# Nanobody variants against a YlxR domain-containing protein

The target is a YlxR domain-containing protein from Chloroflexota.

Target sequence: MYSNSQPKRPRHIPWRSCVACREGKPKHELIRLVCAADGRVEVDFSGKKAGRGAYLCYSSECWEKGLKKNRLEHALRGKIGPESWAGLLEVGRTLCSDDKGNS

Starting nanobody (VHH) sequence: EVQLVESGGGLVQAGGSLRLSCAASGFTYDDYITYWYRQAPGKQRVVVASIMNSGPIIYSNSVKGRFTISRDNAKNTVYLQMNSLKPEDTAVYYCARIESPNYEILTHWGQGTQVTVSS

Here is the predicted structure of the unmutated complex.
């Protein structure tokens, strides 16, 4: 790869699928959820947290469908505790609460 | 103790511009998302824009093309540049930081800054 001071060749952009709608998108266009070894779930805004991840669109429809317990726990291979679940629901309401329509 | 402090609000005529700042202090967790919300009189608080360490910048449809969110990591400050302001942009503007330390979702709010756009 070339130096930082020059135009760079296109980088491979990792693509991931949304667990709800199954569309593939560049991973930076998706919200990442990660599951720790003890089964707790975090939202990973930086994309740098270790662990198995699941991805969702910034869409109220996808967030609502993807936060269904069976779907998300299957994708993460873990159980989601009540406190993490409440936090994930709040984040979804925050991310999708304005006049941004479903896409 | 953690704090978010908004500043830069004021009275401006329609078509004008303001730059809001959200200065963060006391935070040690670096995996978070920052939002700007606004609340007009008698209405619910709604999202205006958001910015992450990595990931897309997101704008509500009502502000796309007019507002720009940015950050300065050295100053721990997130900005909202508001151009082509309209009377309907009149609101209290809040910044919020959402973090997920130790598998909790924590939301921290600032106190808000008033923006008034006169016709």
């Amino acid at each position: 790869m070339y130096s930082n001071s020059q135009p760079k060749r296109p980088r491979h952009i990792p693509w991931r699928s949304c667990v709800a709608c199954r569309e593939g998108k560049p991973k930076h266009e998706l919200i990442r959820l990660v599951c720790a070894a003890d089964g707790r779930v975090e939202v990973d805004f930086s994309g740098k947290k270790a662990g198995r991840g699941a991805y969702l669109c910034y869409s109220s429809e996808c967030w609502e469908k993807g936060l269904k317990k069976n779907r998300l726990e299957h994708a993460l291979r873990g159980k989601i505790g009540p406190e993490s679940w409440a936090g994930l629901l709040e984040v979804g309401r925050t991310l999708c609460s304005d006049d941004k329509g479903n896409s | 103790e953690v704090q978010l402090v908004e500043s830069g609000g004021g009275l401006v005529q329609a078509g004008g511009s303001l730059r809001l700042s959200c200065a963060a202090s006391g935070f040690t967790y670096d995996d978070y998302i920052t939002y700007w919300y606004r609340q007009a009189p008698g209405k619910q608080r709604v999202v205006v824009a958001s910015i992450m360490n990595s990931g897309p910048i997101i704008y509500s449809n009502s502000v796309k093309g007019r507002f720009t969110i940015s950050r300065d990591n050295a100053k721990n400050t997130v900005y909202l540049q508001m151009n082509s302001l309209k009377p309907e942009d009149t609101a209290v503007y809040y910044c919020a930081r959402i973090e997920s330390p130790n598998y909790e979702i924590l939301t921290h709010w600032g106190q808000g800054t008033q923006v008034t756009v006169s016709s």

Residues are numbered sequentially along each chain, not by an antibody scheme. All structures and changes in binding here are computed predictions, not laboratory measurements.

## Across the binder's three CDR loops

Step 1 is D31F+I58F. Taken as a pair, these swaps are predicted to disfavor binding. They put aromatic rings in place of an acid in CDR1 and a branched hydrocarbon in CDR2. Neither the start nor the variant is placed reliably on the target, so contacts cannot explain the result. The start remains the working design.

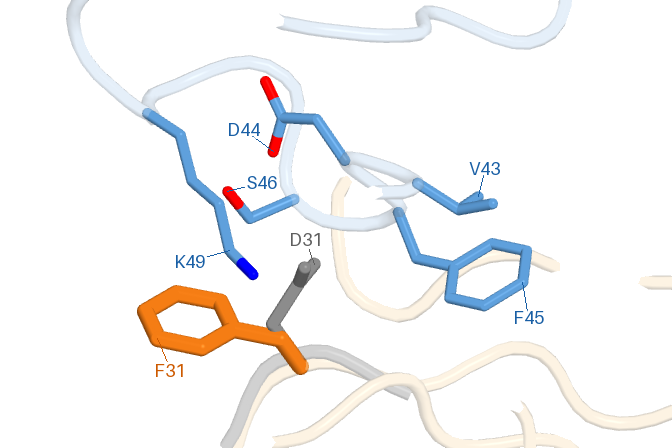
D31F near target Asp44, Phe45 and Lys49, with the old side chain gray, the new one orange and target residues blue. Throughout, dashed lines are the polar contacts of just the one model drawn; the text follows the consensus of the predictions, so the two can differ.

Step 2 is D31W+Y103L+I105L. Judged against the working design, this variant's predicted hold on the target is looser. CDR1 trades a charge for a bulky indole, while leucines replace a phenol and a beta-branched side chain in CDR3. The binding geometry stays uncertain, and the swaps are dropped.

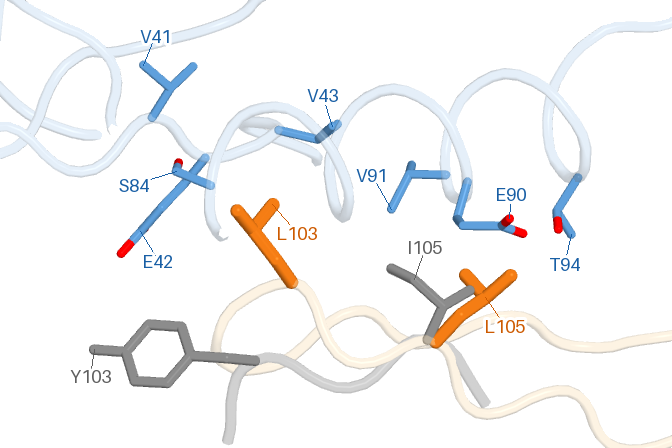
Y103L+I105L near target Val41, Glu90 and Val91, with the old binder laid onto the new pose.

In step 3, after Y32S+Y35T+I98L+S100L, modelled binding is reduced. Two CDR1 rings shrink to small hydroxyl-bearing side chains, and CDR3 takes two leucines. With no dependable structure and all four changing together, none can be singled out, and none is kept.

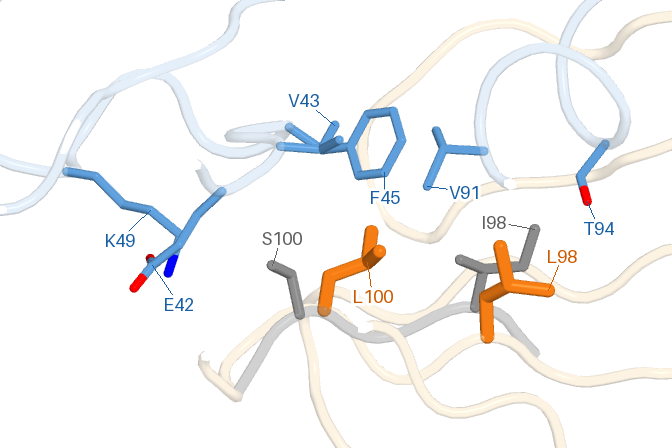
I98L+S100L near target Val43, Phe45 and Val91.

Step 4 tries I98P+E104P+T107V. For this binder, the set is expected to hinder binding. All three swaps lie in CDR3. Proline restricts the backbone and removes an amide hydrogen, so the loop may lose a useful shape, though no reliable pose confirms this. The start stays in place.

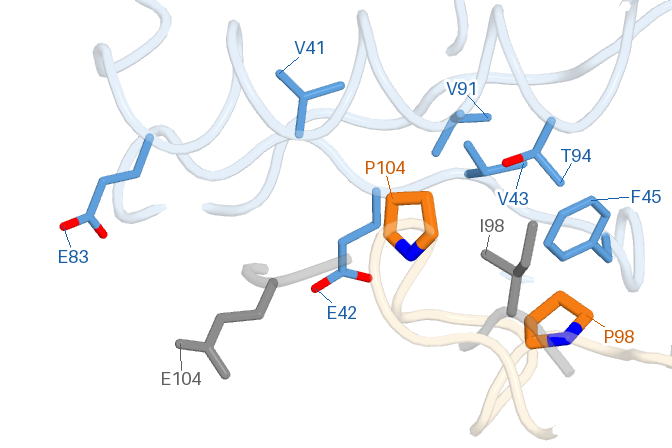
I98P+E104P near target Val43, Phe45 and Glu83.

In step 5, the Y32K+Y35L variant is predicted to bind about as tightly as the working design. Two CDR1 tyrosines give way to a positive charge and an aliphatic side chain. A tie between two uncertainly placed binders says little about whether those rings matter in a formed interface. The pair is not adopted.

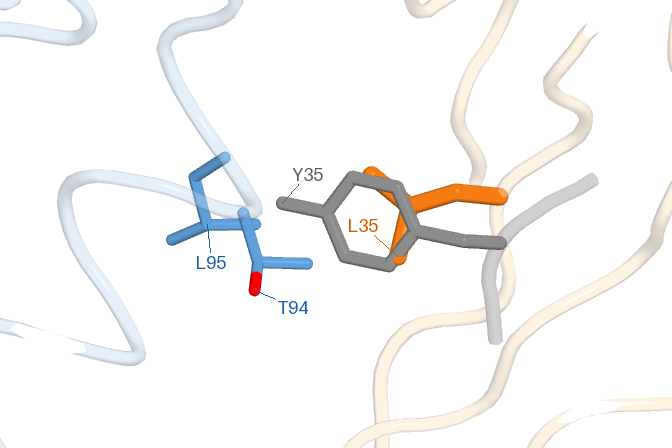
Y35L beside target Thr94 and Leu95.

Step 6 is Y29V+Y35R+G55P. Taken together, these swaps appear in the prediction to disfavor binding. CDR1 loses two rings and gains a charge, while a flexible CDR2 glycine becomes a rigid proline. Again there are no trustworthy contacts to compare, and the start is retained.

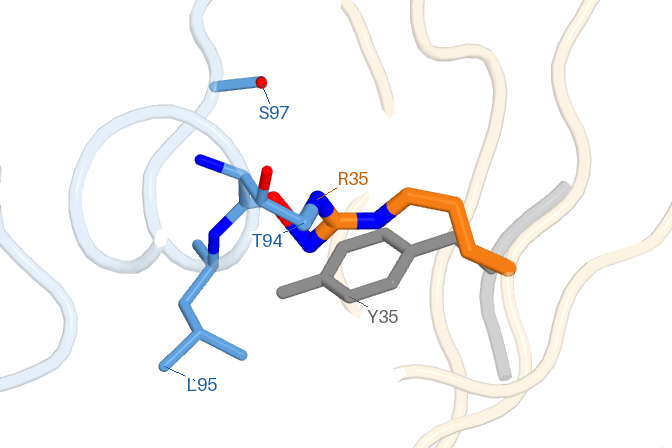
Y35R beside target Thr94, Leu95 and Ser97.

Step 7 makes D31R+Y35F+I105V, and the computed hold is looser than the working design's. The swaps reverse the charge at binder position 31, remove the hydroxyl at 35 and shorten the side chain at 105. The pose is unresolved, leaving the cause open, and the variant is set aside.

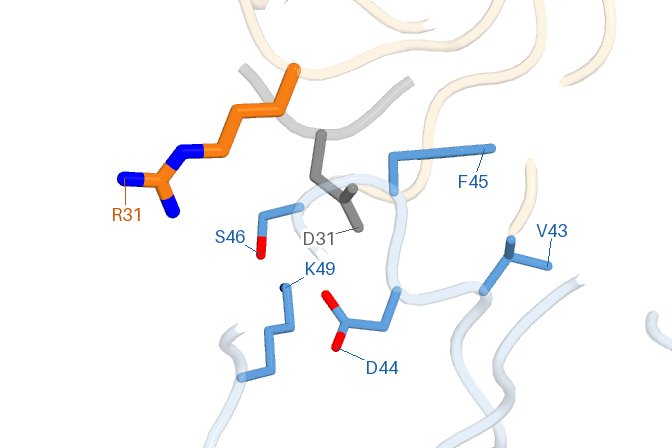
D31R near target Asp44, Phe45 and Lys49.

## CDR2 and the base of CDR3

In step 8, after P56G+T107H, modelled binding is greatly improved. The binder now has a well-defined place on the target. Its His107, in CDR3, rests against the target's helical Glu90 and Thr94, while Gly56 in CDR2 only grazes target His28.

An imidazole offers a broader polar face than threonine, which may suit those neighbors. Glycine, having no side chain, could instead help by freeing the CDR2 backbone. The two effects cannot be separated, and both swaps enter the working design.

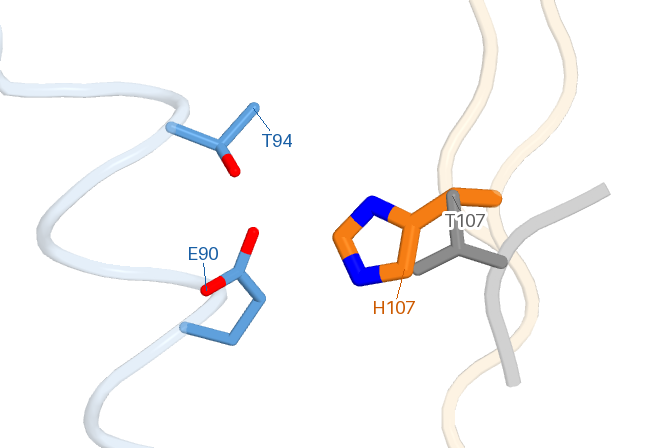
T107H beside target Glu90 and Thr94.

## Around the target's Phe45 loop

Step 9 is D31N+S50M+M52D+N102H. For this binder, the set is predicted to help binding. Binder Asp31 forms a salt bridge with target Lys49 and hydrogen bonds to the backbone of target Phe45 and Ser46, but lies near the like charge of target Asp44. Neutral Asn31 gives up the salt bridge, keeps those bonds and adds one to the backbone of target Val43. Relief of repulsion plausibly contributes.

In CDR2, Met50 lies against target Tyr58 and Leu95, where serine only brushes the former, and Asp52 keeps methionine's contact with target Phe45. Binder position 102 skims target Glu42 either way, while binder Ser100 loses its hydrogen bonds to target Val43 and Lys49 and its packing against Phe45. All four swaps are carried forward, with no individual credit.

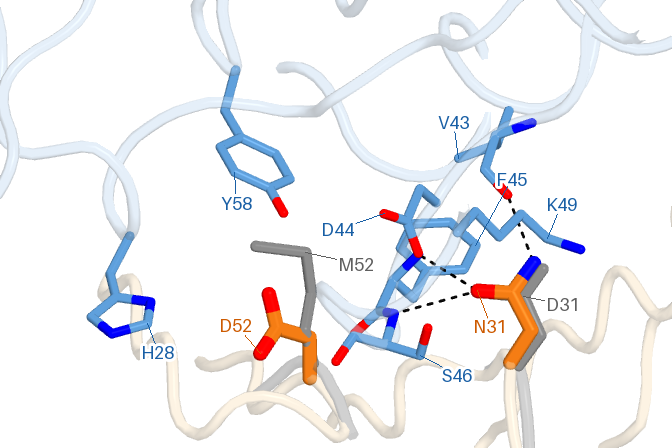
D31N+M52D near target Val43, Asp44, Phe45, Ser46 and Lys49.

In step 10, the Y32L+I57N variant is predicted to bind much less tightly than the working design. Binder Tyr32 and Ile57 make only glancing contact with target Phe45 and His28, respectively. The variant docks differently, with Leu32 against target Glu42 and Asn57 just reaching target Phe45. Residues with little direct contact may still support the loops' shapes. Both swaps are dropped.

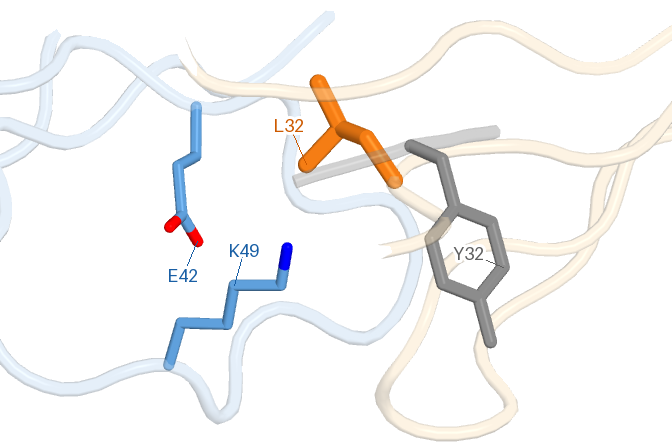
Y32L near target Glu42 and Lys49, with the old binder laid onto the new pose.

Step 11 is I33L+H107V. Taken as a pair, these are predicted to disfavor binding strongly. Ile33 in CDR1 spans target Phe45, Tyr58 and Leu95, whereas its isomer leucine reaches only Phe45. Binder Val107 keeps target Thr94 but loses Glu90. The binder shifts, taking Asp52 off target Phe45, and new packing by its Asn53, Ile98 and Ser100 apparently does not compensate. Shape seems to matter as well as hydrophobicity, and the working design stands.

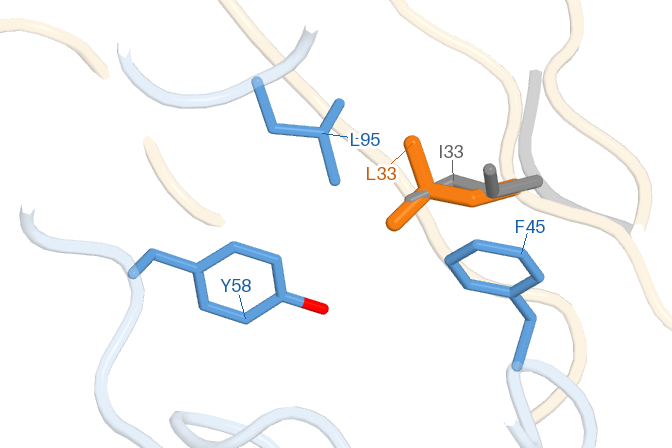
I33L beside target Phe45, Tyr58 and Leu95.

Step 12 makes N31Y+Y32K. Against the working design, the modelled hold is far looser. In a different pose, binder Tyr31 leans on target Glu42 without any of asparagine's backbone hydrogen bonds, and Lys32 finds no lasting partner. A large ring probably cannot stand in for a compact amide here, though the lysine may share the blame. Neither is kept.

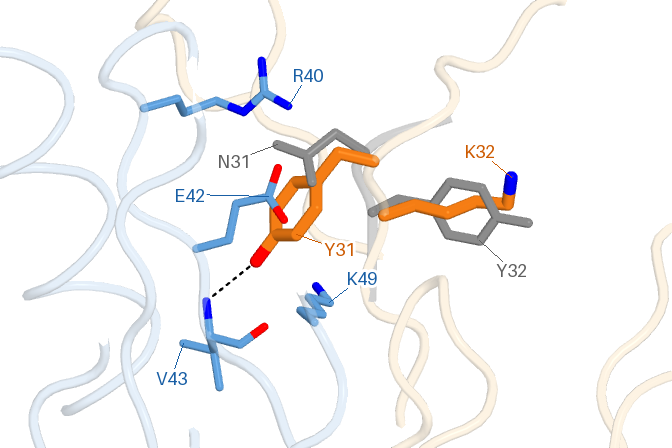
N31Y+Y32K near target Arg40, Glu42 and Val43, with the old binder laid onto the new pose.

In step 13, after N31V+I58K, predicted binding is sharply reduced. The variant cannot be placed reliably, so only the old contacts offer clues. Valine's side chain cannot make the hydrogen bonds of binder Asn31, and lysine brings a flexible, charged chain where binder Ile58 sits against target Glu29 and Tyr58. Either could be costly, and both are discarded.

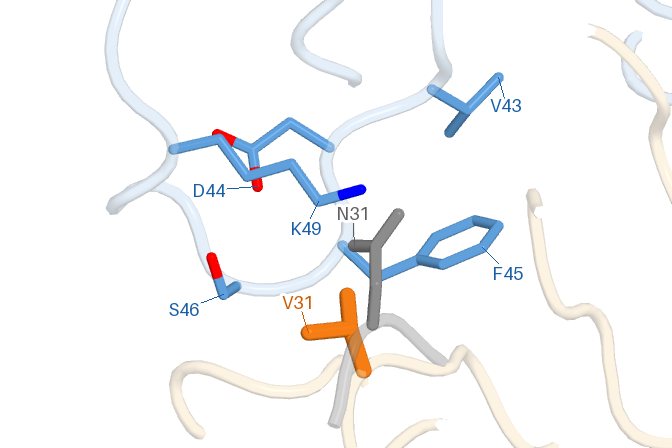
N31V near target Val43, Phe45 and Ser46.

## Along the target's Arg40 strand and Thr94 helix

Step 14 tries P101V+H107D in CDR3. For this binder, the pair is expected to hinder binding severely. Binder Pro101 only brushes target Lys49, whereas Val101 meets target Arg40 and hydrogen bonds to it through its own backbone. Asp107, however, loses histidine's contacts with target Glu90 and Thr94, perhaps because it is shorter and repelled by the glutamate. Binder Asn53 also loses its backbone bond to target Phe45. The working design is unchanged.

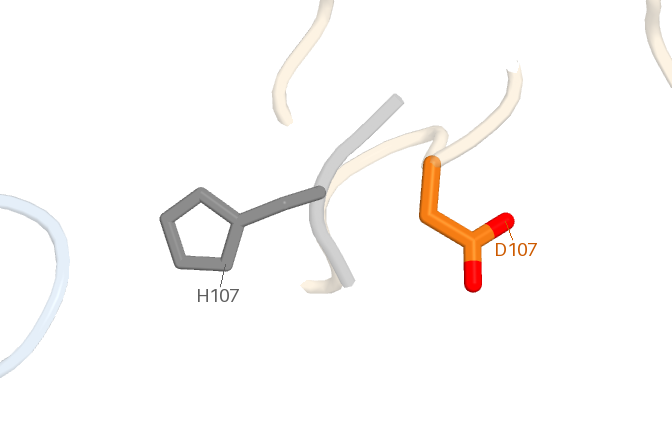
H107D with the old binder laid onto the new pose and no target residue close enough to draw.

In step 15, the Y32V+S100T+Y103F variant is computed to bind far less tightly than the working design. Binder Tyr103 both lies against target Arg40 and hydrogen bonds to it, and phenylalanine lacks its hydroxyl. That is a tempting explanation, but the lightly contacting binder positions 32 and 100 also become beta-branched, and the variant has no settled pose. The set is dropped.

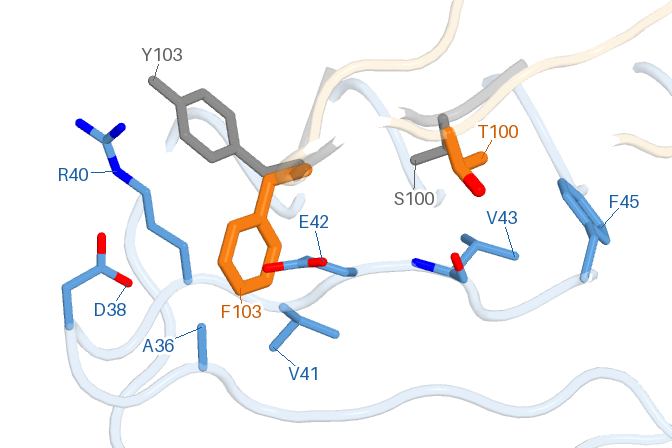
Y103F+S100T near target Arg40, Glu42 and Val43, with the variant laid onto the earlier design's pose.

Step 16 is Y35M+M50L+S54Y+H107N. Taken together, these are predicted to disfavor binding heavily. Binder Tyr35, Met50 and His107 all touch the target helix carrying Glu90, Thr94 and Leu95, so that patch changes in several places at once. Binder Ser54 pairs its backbone with target Phe45, where a tyrosine might crowd the fit. No dependable pose is available to test either idea, and nothing is carried forward.

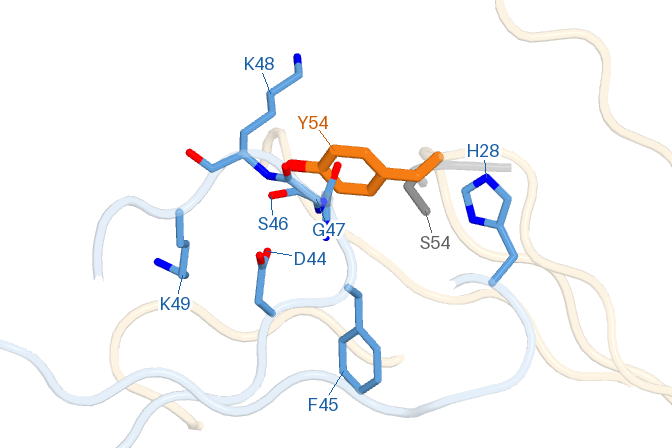
S54Y near target His28, Phe45 and Ser46, with the variant laid onto the earlier design's pose.

## Between target Phe45, Glu29 and Tyr58

Step 17 makes N31R+I33M+I58F, and the predicted hold is much looser than the working design's. Each new side chain is longer or bulkier. Arginine could disrupt the hydrogen bonding of binder Asn31, while methionine and phenylalanine may fit less well than the two isoleucines beside target Tyr58. The variant's placement is too uncertain to tell, and it is not adopted.

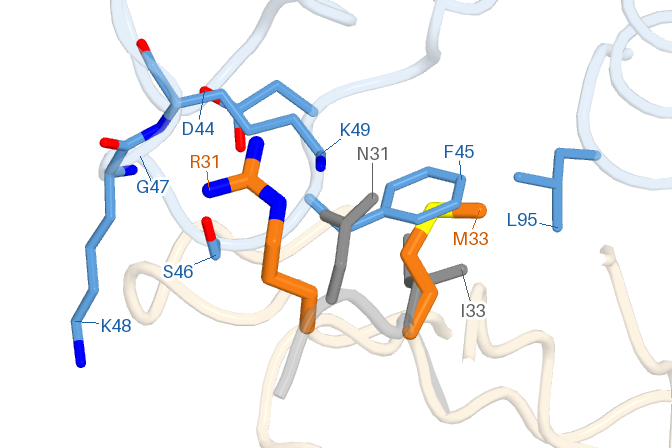
N31R+I33M near target Asp44, Phe45, Lys49 and Leu95, with the variant laid onto the earlier design's pose.

In step 18, after D30T+Y32F+G56Y+Y103D, modelled binding is greatly reduced. Binder Thr30 loses faint contacts with target Ser46 and Lys48, while Phe32 grazes target Phe45 as tyrosine does. Asp103 still touches target Arg40 but makes no hydrogen bond, despite the complementary charge.

Binder Tyr56 gains packing against target His28 and Glu29, yet Ile58 leaves target Glu29, Ile33 leaves target Tyr58, and Asn53 loses its backbone bond to target Phe45. The added surface seems not to repay these losses, and the swaps are dropped.

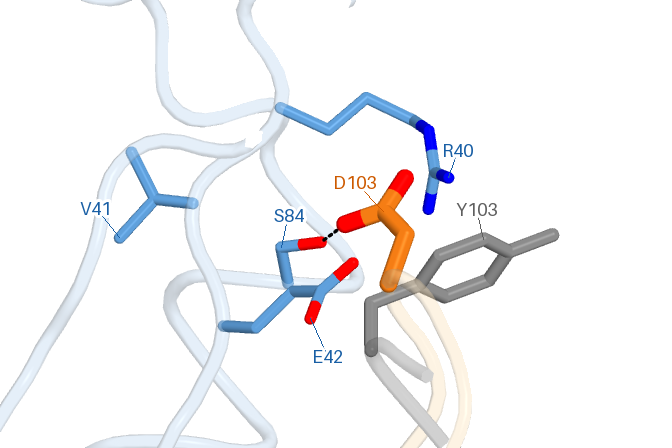
Y103D near target Arg40, Val41, Glu42 and Ser84.

Step 19 is M50S+D52M+I58H. For this binder, the set is predicted to help binding. Binder positions 50 and 52 return to their starting residues: Ser50 gives up most of methionine's packing, while Met52 offers target Phe45 a nonpolar neighbor, plausibly a better match than an acid. His58 keeps contact with target Tyr58 but not Glu29.

Elsewhere, the backbone of framework Asn61 gains a hydrogen bond to target Asp99, and binder Ile33 loses target Tyr58. No swap is isolated, but Met50 and Asp52 are evidently dispensable in this setting. The variant becomes the working design.

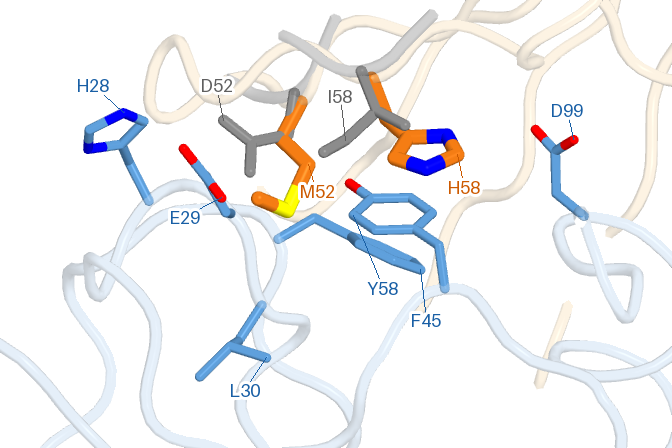
I58H+D52M near target Glu29, Phe45, Tyr58 and Asp99.

## The whole interface

The step 19 design is the best of the series. It differs from the start by D31N+P56G+I58H+T107H and is predicted to bind far better, with a confidently modelled interface.

Final sequence: EVQLVESGGGLVQAGGSLRLSCAASGFTYDNYITYWYRQAPGKQRVVVASIMNSGGIHYSNSVKGRFTISRDNAKNTVYLQMNSLKPEDTAVYYCARIESPHYEILHHWGQGTQVTVSS

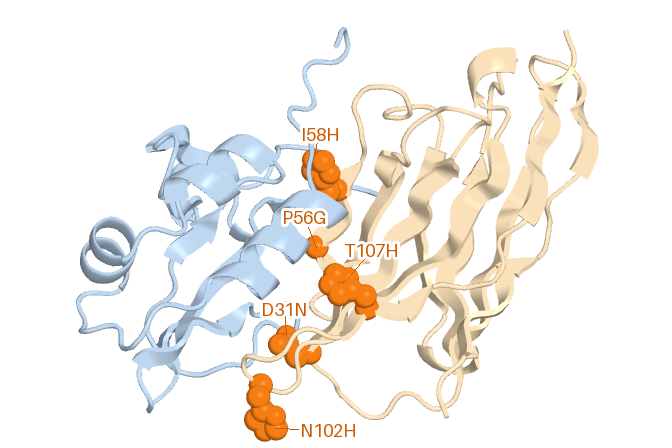
The whole final complex, with the target pale blue, the binder pale orange and side chains that differ from the start as orange spheres.

The predictions favor a binder that hydrogen bonds to the target's backbone around Phe45. A compact, neutral amide suits binder position 31, while Asn53 and Ser54 bond through their own backbones. Binder Ile33, Met52 and Ile98 give the ring of target Phe45 hydrophobic company.

Along the target helix, the favored design places Tyr35 on Thr94 and Leu95, aliphatic Ile105 on Gly87 and Val91, and the polar ring of His107 on Glu90. It also has a hydrogen-bonding aromatic, Tyr103, at target Arg40, His58 against target Tyr58, Asn61 at target Asp99, and a flexible glycine at position 56.

The predictions argue against variants with bulky or nonpolar residues at binder position 31, replacements for Ile33 or Tyr103, or valine, aspartate or asparagine at 107. Once the pose is defined, they also favor leaving Tyr32 alone, despite its light contact. Every swap is tested alongside others, so these preferences are inferences from combinations.